# A nanobody against an AraC-type arabinose-binding and dimerisation domain

The surface this nanobody covers is a mixture of strands and loops on an AraC-type arabinose-binding/dimerisation domain. It offers valine, isoleucine and proline side chains for nonpolar contact, with acidic and basic residues scattered around them. All structures and outcomes described here come from computation, and none has been tested at the bench.

Target sequence: MKFYKIDQSVDVVETPVEERGRLIRHLHLAKGKEIPEHKADALVTVVCLEGKVNFTALGETVQMLPGTFLTMEPNELHSLYGVEESHVLVIQQLIY

Starting nanobody sequence: EVQLVESGGGLVQAGGSLRLSCVASGINISGNTMAWYRQPPGNERDWVATIERYKTDYADSVKGRFTVSRDNAKNTLYLQMNSLEPEDTATYYCWDFENLIWGQGTLVTVSS

The two are predicted to dock like this:
Amino acid sequence: MKFYKIDQSVDVVETPVEERGRLIRHLHLAKGKEIPEHKADALVTVVCLEGKVNFTALGETVQMLPGTFLTMEPNELHSLYGVEESHVLVIQQLIY
Amino acid sequence: EVQLVESGGGLVQAGGSLRLSCVASGINISGNTMAWYRQPPGNERDWVATIERYKTDYADSVKGRFTVSRDNAKNTLYLQMNSLEPEDTATYYCWDFENLIWGQGTLVTVSS
């Protein structure tokens, strides 16, 4: 068992887990900052830990608040916009 | 003073090739998820290609013609562009997903 706590002082991104087809990123998204539209060839889970993020995929935008999460199929185009200073957990699982 | 600087753009005839470079300073891009975007004149910035630690992916419009790669020893991201078409005319930008930073862009013009 490995135990993690996010580093809220991280400038932008940390990657506490990257092993055996599992990637976990913690994203510190400043107010007004965006992650431009992109995709990943992985199963993706996005969890809002703090703040407020507009998450856009498939022509839809959802507002993520603390305690909300979403999942995406591989290769779905998506983007993020920080409505407030936010902390987001991004979990990717590679599939073969 | 984290910086990404693109180069290698220019004027090329349709069917030609160019290789773009993106040199990073103040950060190490080894293993980072990086991407190329392009902004055609008068249009929005479009995704072109992504390189991750173990794989690459491409927009449908460039698949088979463009190749993203990196040289960790030179801290440089590349985009090899072959079989260029006039529709490929744009300013090309590199992006680092790990540092959330853009390069300043390099212009590619493809003439018929």

Numbering runs sequentially along each chain and follows no antibody scheme. In the starting model, the binder's CDR2 loop forms salt bridges with the target's E18, K39 and D41, while CDR3 lies against the target's V12, I35, P36 and H38 and pairs with R25. CDR1 and the framework add further contacts. Each variant is built from the best design so far and compared with it, and every mutation is in the binder.

## 1. Positions 53 and 98

Should R53->E and E98->Y be made, recognition of the target is predicted to deteriorate. R53 starts out paired with the target's E18, and E98 with the target's R25. The mutations set an acid opposite an acid and remove the charge facing R25, either of which could be costly. The variant cannot be placed reliably on the target, so its new contacts are unknown, and the starting design stays.

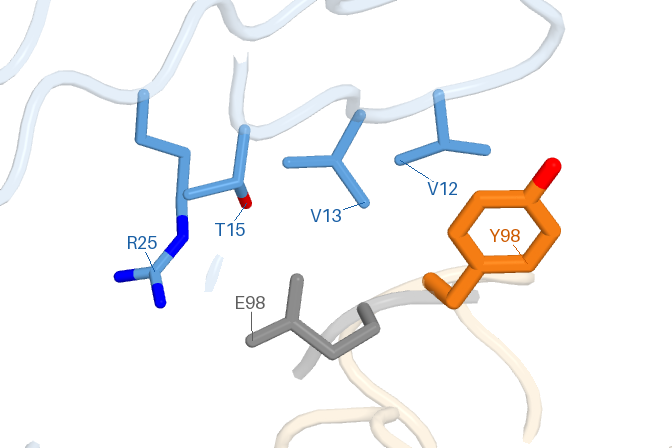
E98->Y near the target's V12, V13, T15 and R25, with the old side chain gray, the new one orange and target residues blue. Only one of the repeated predictions is pictured each time, with dashes for its possible hydrogen bonds; the description keeps to bonds found in a majority of the models.

## 2. Positions 55 and 97

The likely effect of K55->H and F97->I is that predicted binding gets weaker. K55 makes a salt bridge and a backbone hydrogen bond with the target's D41, while F97 rests against the target's I35 and H38. Histidine is shorter than lysine and mostly uncharged, and isoleucine lacks a flat ring. No dependable arrangement emerges to show which matters, and the pair is dropped.

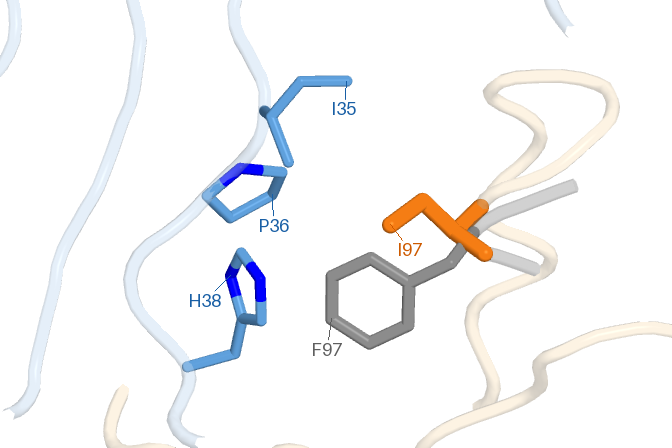
F97->I beside the target's I35, P36 and H38.

## 3. Positions 53 and 55

With R53->N and K55->R, predicted binding holds steady. N53 replaces the salt bridge to the target's E18 with a hydrogen bond, and R55 leaves the target's D41 for L94. Meanwhile, the binder's E52 gains a salt bridge to the target's R25, and its Y37 a hydrogen bond to the backbone of P36. These gains may offset the losses, but the starting design is not displaced.

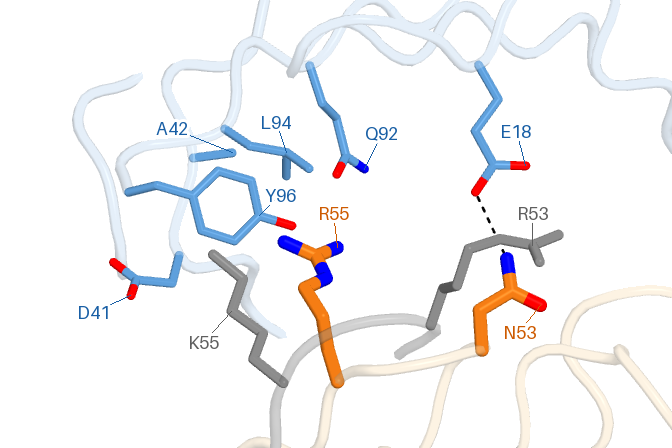
R53->N and K55->R with the target's E18, D41, Q92 and L94.

## 4. Positions 53 and 95

There is reason to expect that R53->I and W95->N make binding to the target weaker. Isoleucine cannot reproduce the salt bridge to the target's E18, and small, polar asparagine is an unlikely substitute for the indole that covers the target's P36. The model finds no convincing fit, and neither mutation is kept.

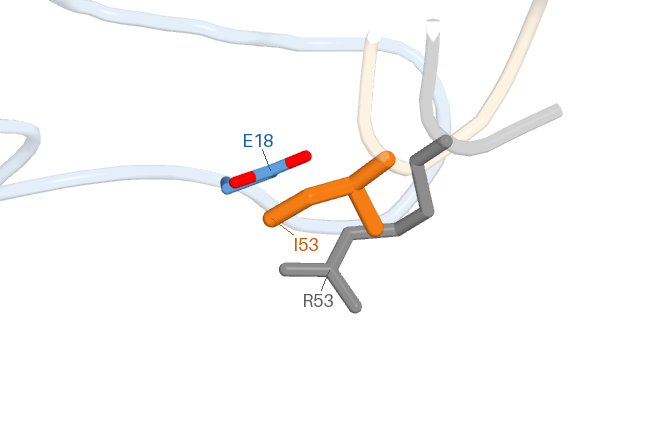
R53->I near the target's E18.

## 5. Positions 53 and 95 again

Should R53->H and W95->L be made, recognition is expected to continue essentially unaltered. H53 only grazes the target's E18, but L95 preserves the contact with P36, suggesting that a sizeable aliphatic group can stand in for tryptophan. The salt bridges change hands: the binder's E52 takes over from E98 at the target's R25, and D60 from D57 at K39. The starting design remains the best so far.

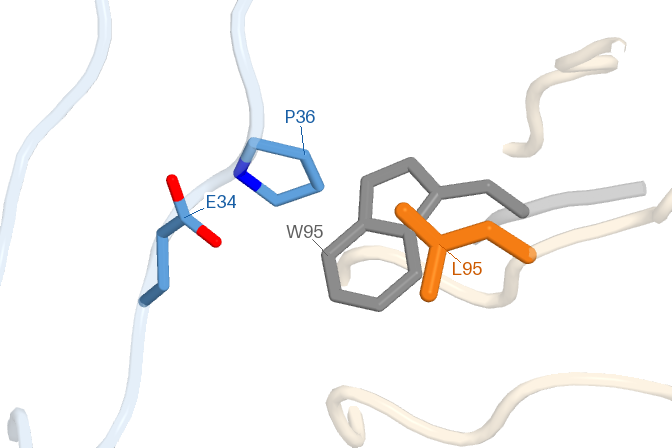
W95->L beside the target's E34 and P36.

## 6. Positions 58 and 95

The predicted effect of Y58->F and W95->V is that binding gets weaker. Y58 has only a glancing contact with the target's K39, whereas W95 lies on the target's P36. Valine may be too short to reach that proline as leucine does, although the loss of the tyrosine hydroxyl could also count. The modelled complex is too uncertain to decide, and the variant is set aside.

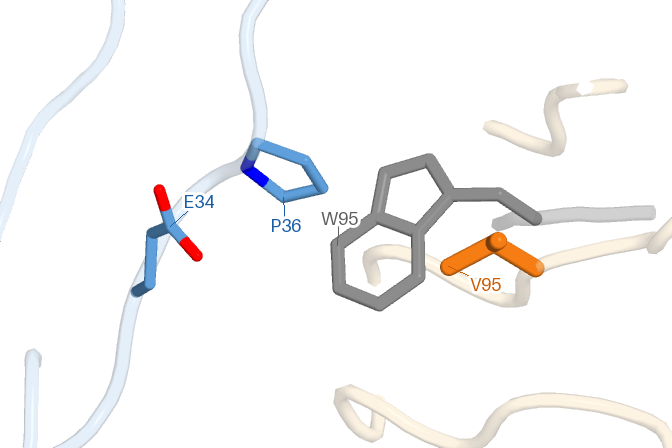
W95->V near the target's E34 and P36.

## 7. Positions 55 and 97 again

With K55->Y and F97->I, predicted binding weakens. Tyrosine removes the charge that pairs with the target's D41, and isoleucine again replaces the ring against the target's I35 and H38. No trustworthy placement is found, and the pair is discarded. F97->I is shared with variant 2, which makes it a suspect, but both variants also lose K55.

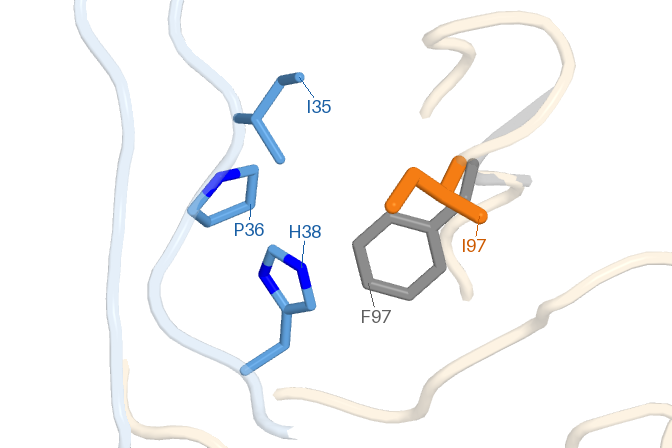
F97->I with the target's I35, P36 and H38.

## 8. Positions 53 and 57

There is reason to expect that R53->G and D57->E weaken binding. Glycine removes the side chain that meets the target's E18 and makes the loop more flexible. Glutamate keeps the charge with which D57 engages the target's K39, but carries it farther out. The model cannot settle on a complex, so the cause stays open and the starting design stands.

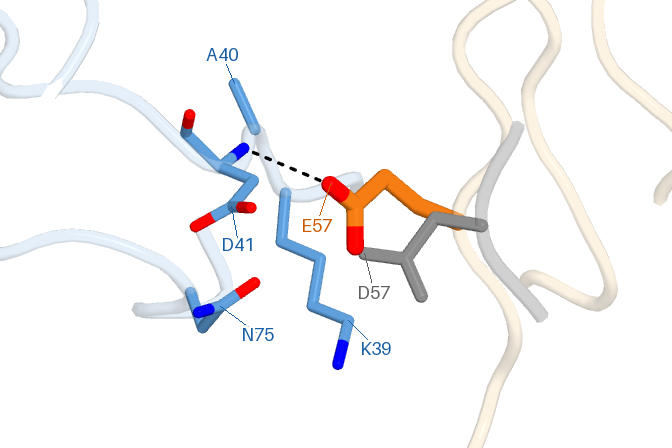
D57->E among the target's K39, A40, D41 and N75.

## 9. Positions 53 and 100

Should R53->Q and L100->F be made, recognition is predicted to decline. Glutamine gives up the salt bridge to the target's E18, though asparagine and histidine are tolerated there in other pairings. Attention therefore falls on L100, which fits against the target's V12 and I35, where a rigid ring may sit poorly. No reliable structure confirms this, and neither change is retained.

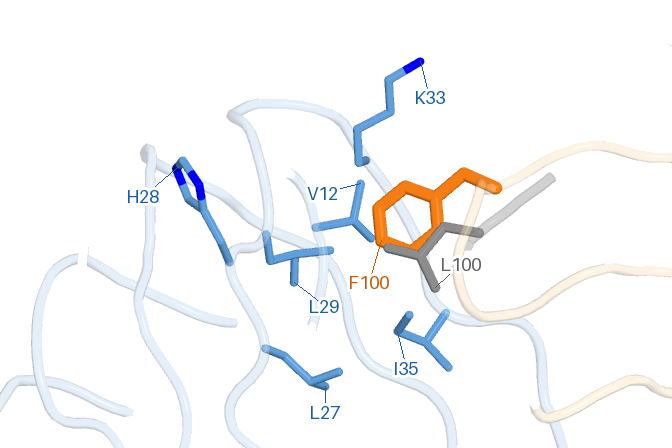
L100->F near the target's V12, L29, K33 and I35.

## 10. Positions 57 and 100

The likely effect of D57->Q and L100->E is that modelled binding gets weaker. Glutamine cancels the charge facing the target's K39. Glutamate brings a carboxylate to the target's nonpolar V12 and I35, where shedding water would probably be expensive. The binding geometry is left unresolved, and the starting design continues.

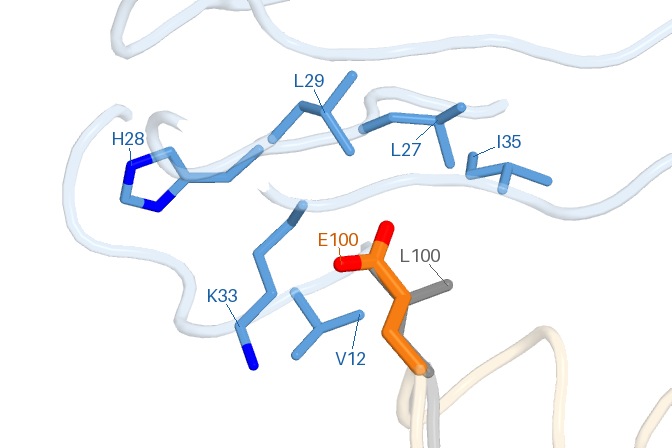
L100->E near the target's V12, L29, K33 and I35.

## 11. Positions 52 and 99

With E52->W and N99->K, predicted binding improves. E52 only skims the target's A40, D41 and Q92, whereas W52 settles against L23, H38, A40 and Q92. K99, like the asparagine before it, stays at the margin, brushing the target's D11 and V12. The indole is thus the likelier source of the gain, apparently filling underused space.

Elsewhere, the binder's W47 reaches the target's L77, Y54 meets E18, and Y37 bonds to the backbone of P36, while D57 loses its salt bridge to K39. Both mutations enter the best design so far.

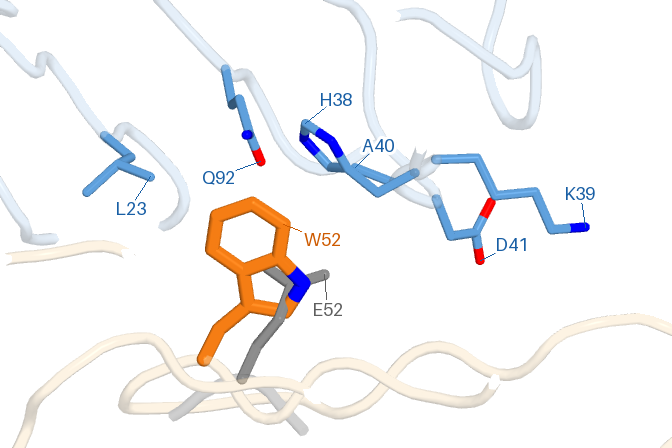
E52->W among the target's L23, H38, A40, D41 and Q92.

## 12. Positions 58 and 98

There is reason to expect that Y58->F and E98->R make binding weaker. The first mutation trims a residue that scarcely meets the target's K39. The second turns a salt bridge with the target's R25 into a potential clash of positive charges. That repulsion is a plausible cause, but no credible complex is obtained, and variant 11 remains the best so far.

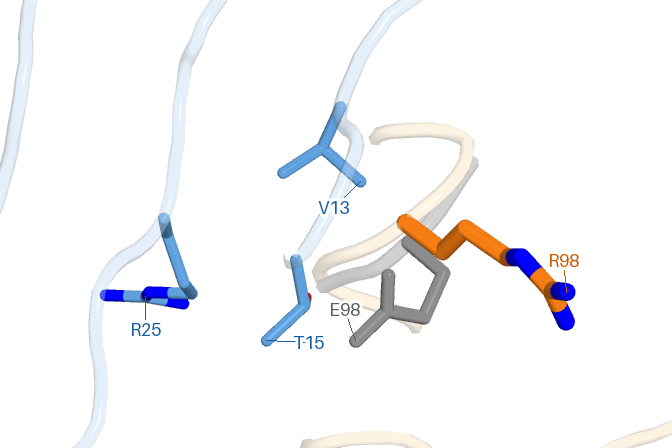
E98->R near the target's V13, T15 and R25.

## 13. Positions 53 and 55 again

Should R53->I and K55->T be made, recognition is expected to stay much the same. I53 still lies against the target's E18, without a salt bridge. K55, which in this background rests on the target's L94, gives way to a threonine with no persistent contact, and the binder's Y54 leaves E18. Neither positive charge seems essential here, but variant 11 keeps its place.

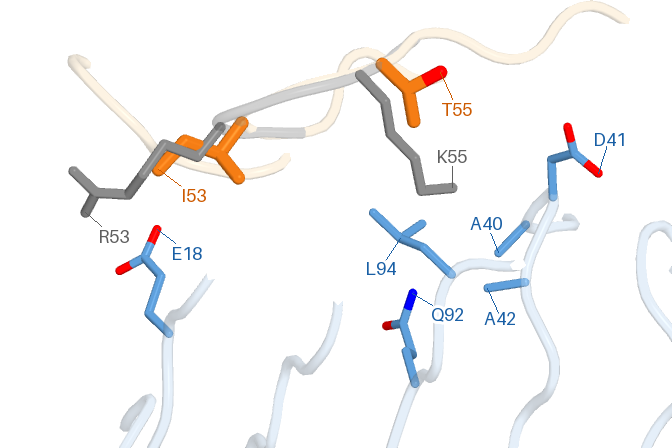
R53->I and K55->T with the target's E18, D41, Q92 and L94.

## 14. Positions 53 and 57 again

The likely effect of R53->I and D57->L is that predicted binding gets stronger. I53 hardly reaches the target's E18. D57, by now without its salt bridge, touches the target's A40 and bonds to the backbone of D41, but sits close to that residue's negative charge. L57 removes the conflict and lies along K39, A40 and D41.

The binder's W52 and Y54 gain hydrogen bonds to the target's backbone at K39 and D41, respectively, while Y54 leaves E18, K55 leaves L94 and D60 loses a salt bridge to K39. Since R53->I brings no gain in variant 13, leucine is the more probable cause. Both mutations are carried forward.

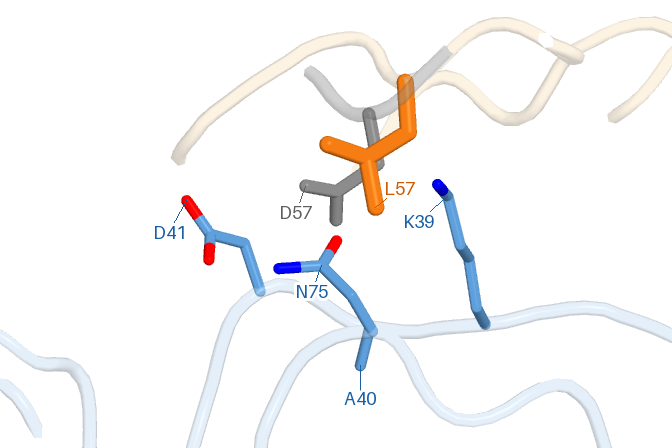
D57->L beside the target's K39, A40, D41 and N75.

## 15. Positions 52 and 54

With W52->Y and Y54->I, predicted binding weakens sharply. W52 lies against the target's H38, K39, A40 and Q92 and bonds to the K39 backbone. Y54 contacts the target's D41 and L94, with hydrogen bonds to Q92 and the D41 backbone. A smaller ring and an aliphatic side chain probably cannot rebuild this network. The variant has no well-defined position on the target, and variant 14 stays.

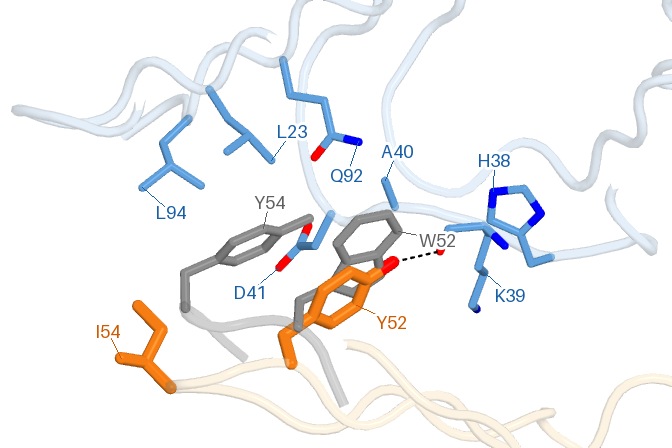
W52->Y and Y54->I with the target's H38, K39, A40, D41, Q92 and L94.

## 16. Positions 54 and 100

There is reason to expect that Y54->F and L100->W make binding much weaker. F54 loses all lasting contact, which suggests that the tyrosine hydroxyl holds the ring in place. W100 reaches the target's L27, H28 and L29, but lacks leucine's contact with V13 and backbone hydrogen bond to K33. The binder's W52 and F97 also lose their hydrogen bonds to the target's K39 and R25. The wider contact evidently does not compensate, and the pair is dropped.

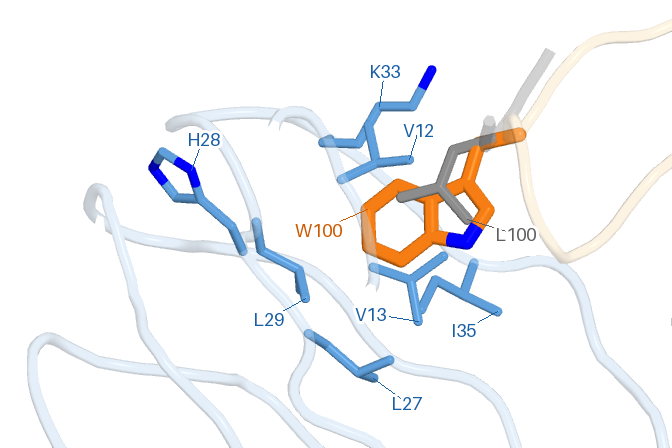
L100->W among the target's V12, V13, L27, H28, L29, K33 and I35.

## 17. Positions 97 and 100

Should F97->L and L100->I be made, recognition is predicted to deteriorate greatly. L97 shifts from the target's I35 and H38 to V13 and loses the backbone hydrogen bond to R25. I100 keeps the target's V12 and I35 but loses V13 and K33. In CDR2, W52 and Y54 also lose their bonds to the target's backbone. Both replacements are nonpolar, so shape appears to matter in its own right. Variant 14 is retained.

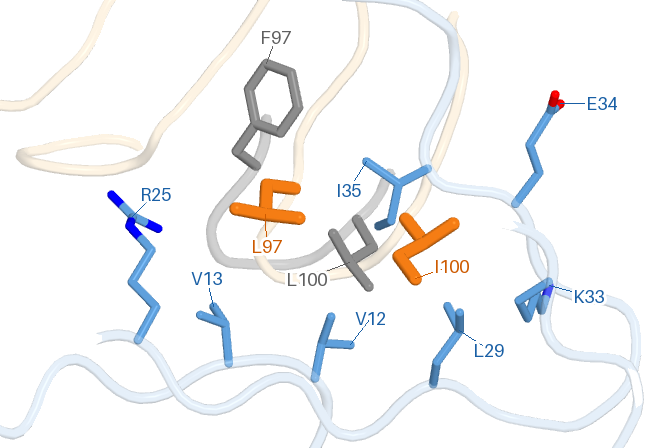
F97->L and L100->I with the target's V12, V13, R25, K33 and I35.

## 18. Positions 53 and 55 once more

The predicted effect of I53->V and K55->A is that binding gets weaker. V53 makes fuller contact with the target's E18, but A55 loses the salt bridge to D41 that K55 makes in this background. The binder's W52 also slips from the target's H38 and A40 and loses its bond to K39, although K99 gains a salt bridge to D11. Lysine may matter more when it engages D41 than in variant 13, where it is replaced while resting on L94. Neither mutation is kept.

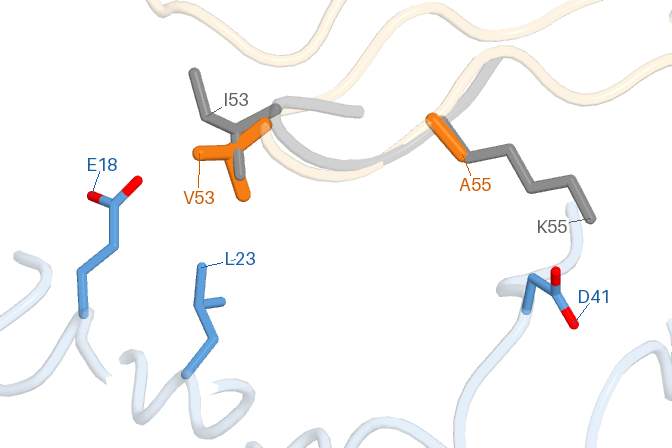
I53->V and K55->A with the target's E18, L23 and D41.

## 19. Positions 30 and 31

With S30->G and G31->R, predicted binding improves. Neither original CDR1 residue has a stable contact with the target, and G30 makes none either. R31, however, forms a salt bridge with the target's E18, which has lacked that pairing since R53 was replaced. This is the apparent source of the gain, although glycine could help by loosening the loop. Both mutations are kept.

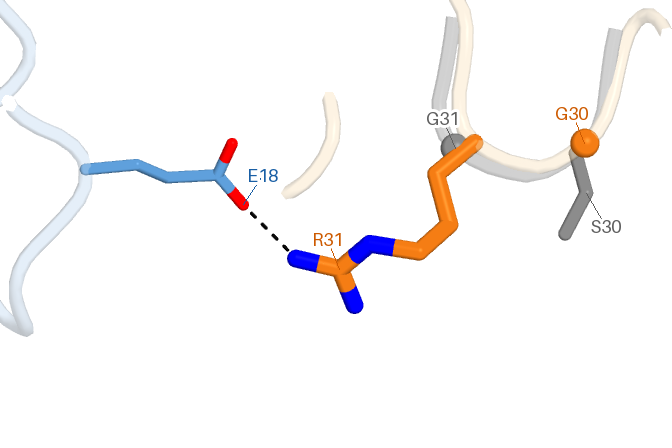
S30->G and G31->R near the target's E18.

## What this target wants from a binder

Variant 19 is the best design overall, carrying S30->G, G31->R, E52->W, R53->I, D57->L and N99->K. It is predicted to bind far better than the starting design, although its modelled interface is only moderately certain.

Final sequence: EVQLVESGGGLVQAGGSLRLSCVASGINIGRNTMAWYRQPPGNERDWVATIWIYKTLYADSVKGRFTVSRDNAKNTLYLQMNSLEPEDTATYYCWDFEKLIWGQGTLVTVSS

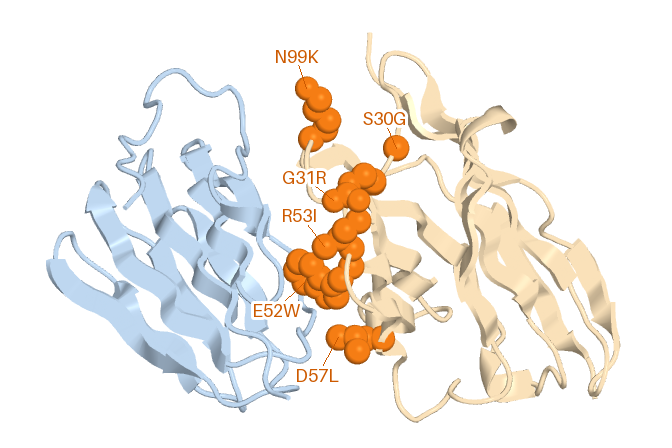
The whole final complex, with the target pale blue, the binder pale orange and side chains that differ from the start as orange spheres.

The predictions favor a binder that covers the target's loop from P36 to D41 with large, well-fitted side chains. In CDR2, that means tryptophan at 52, tyrosine with its hydroxyl at 54 and, alongside them, leucine at 57. The framework's Y37, W47 and W102 support this contact. In CDR3, the preferred residues are phenylalanine at 97 and leucine at 100, both against the target's I35, with tryptophan or possibly leucine at 95 over P36.

Around this core, the models favor complementary charges: the binder's R31 opposite the target's E18, K55 opposite D41 and E98 opposite R25. Position 53 accepts several kinds of side chain. The changes to avoid are those that bring like charges together, put a small or polar residue at 95, strip the hydroxyl from 54 or reshape 97 and 100. Because every variant carries two mutations, these preferences for individual positions remain inferences.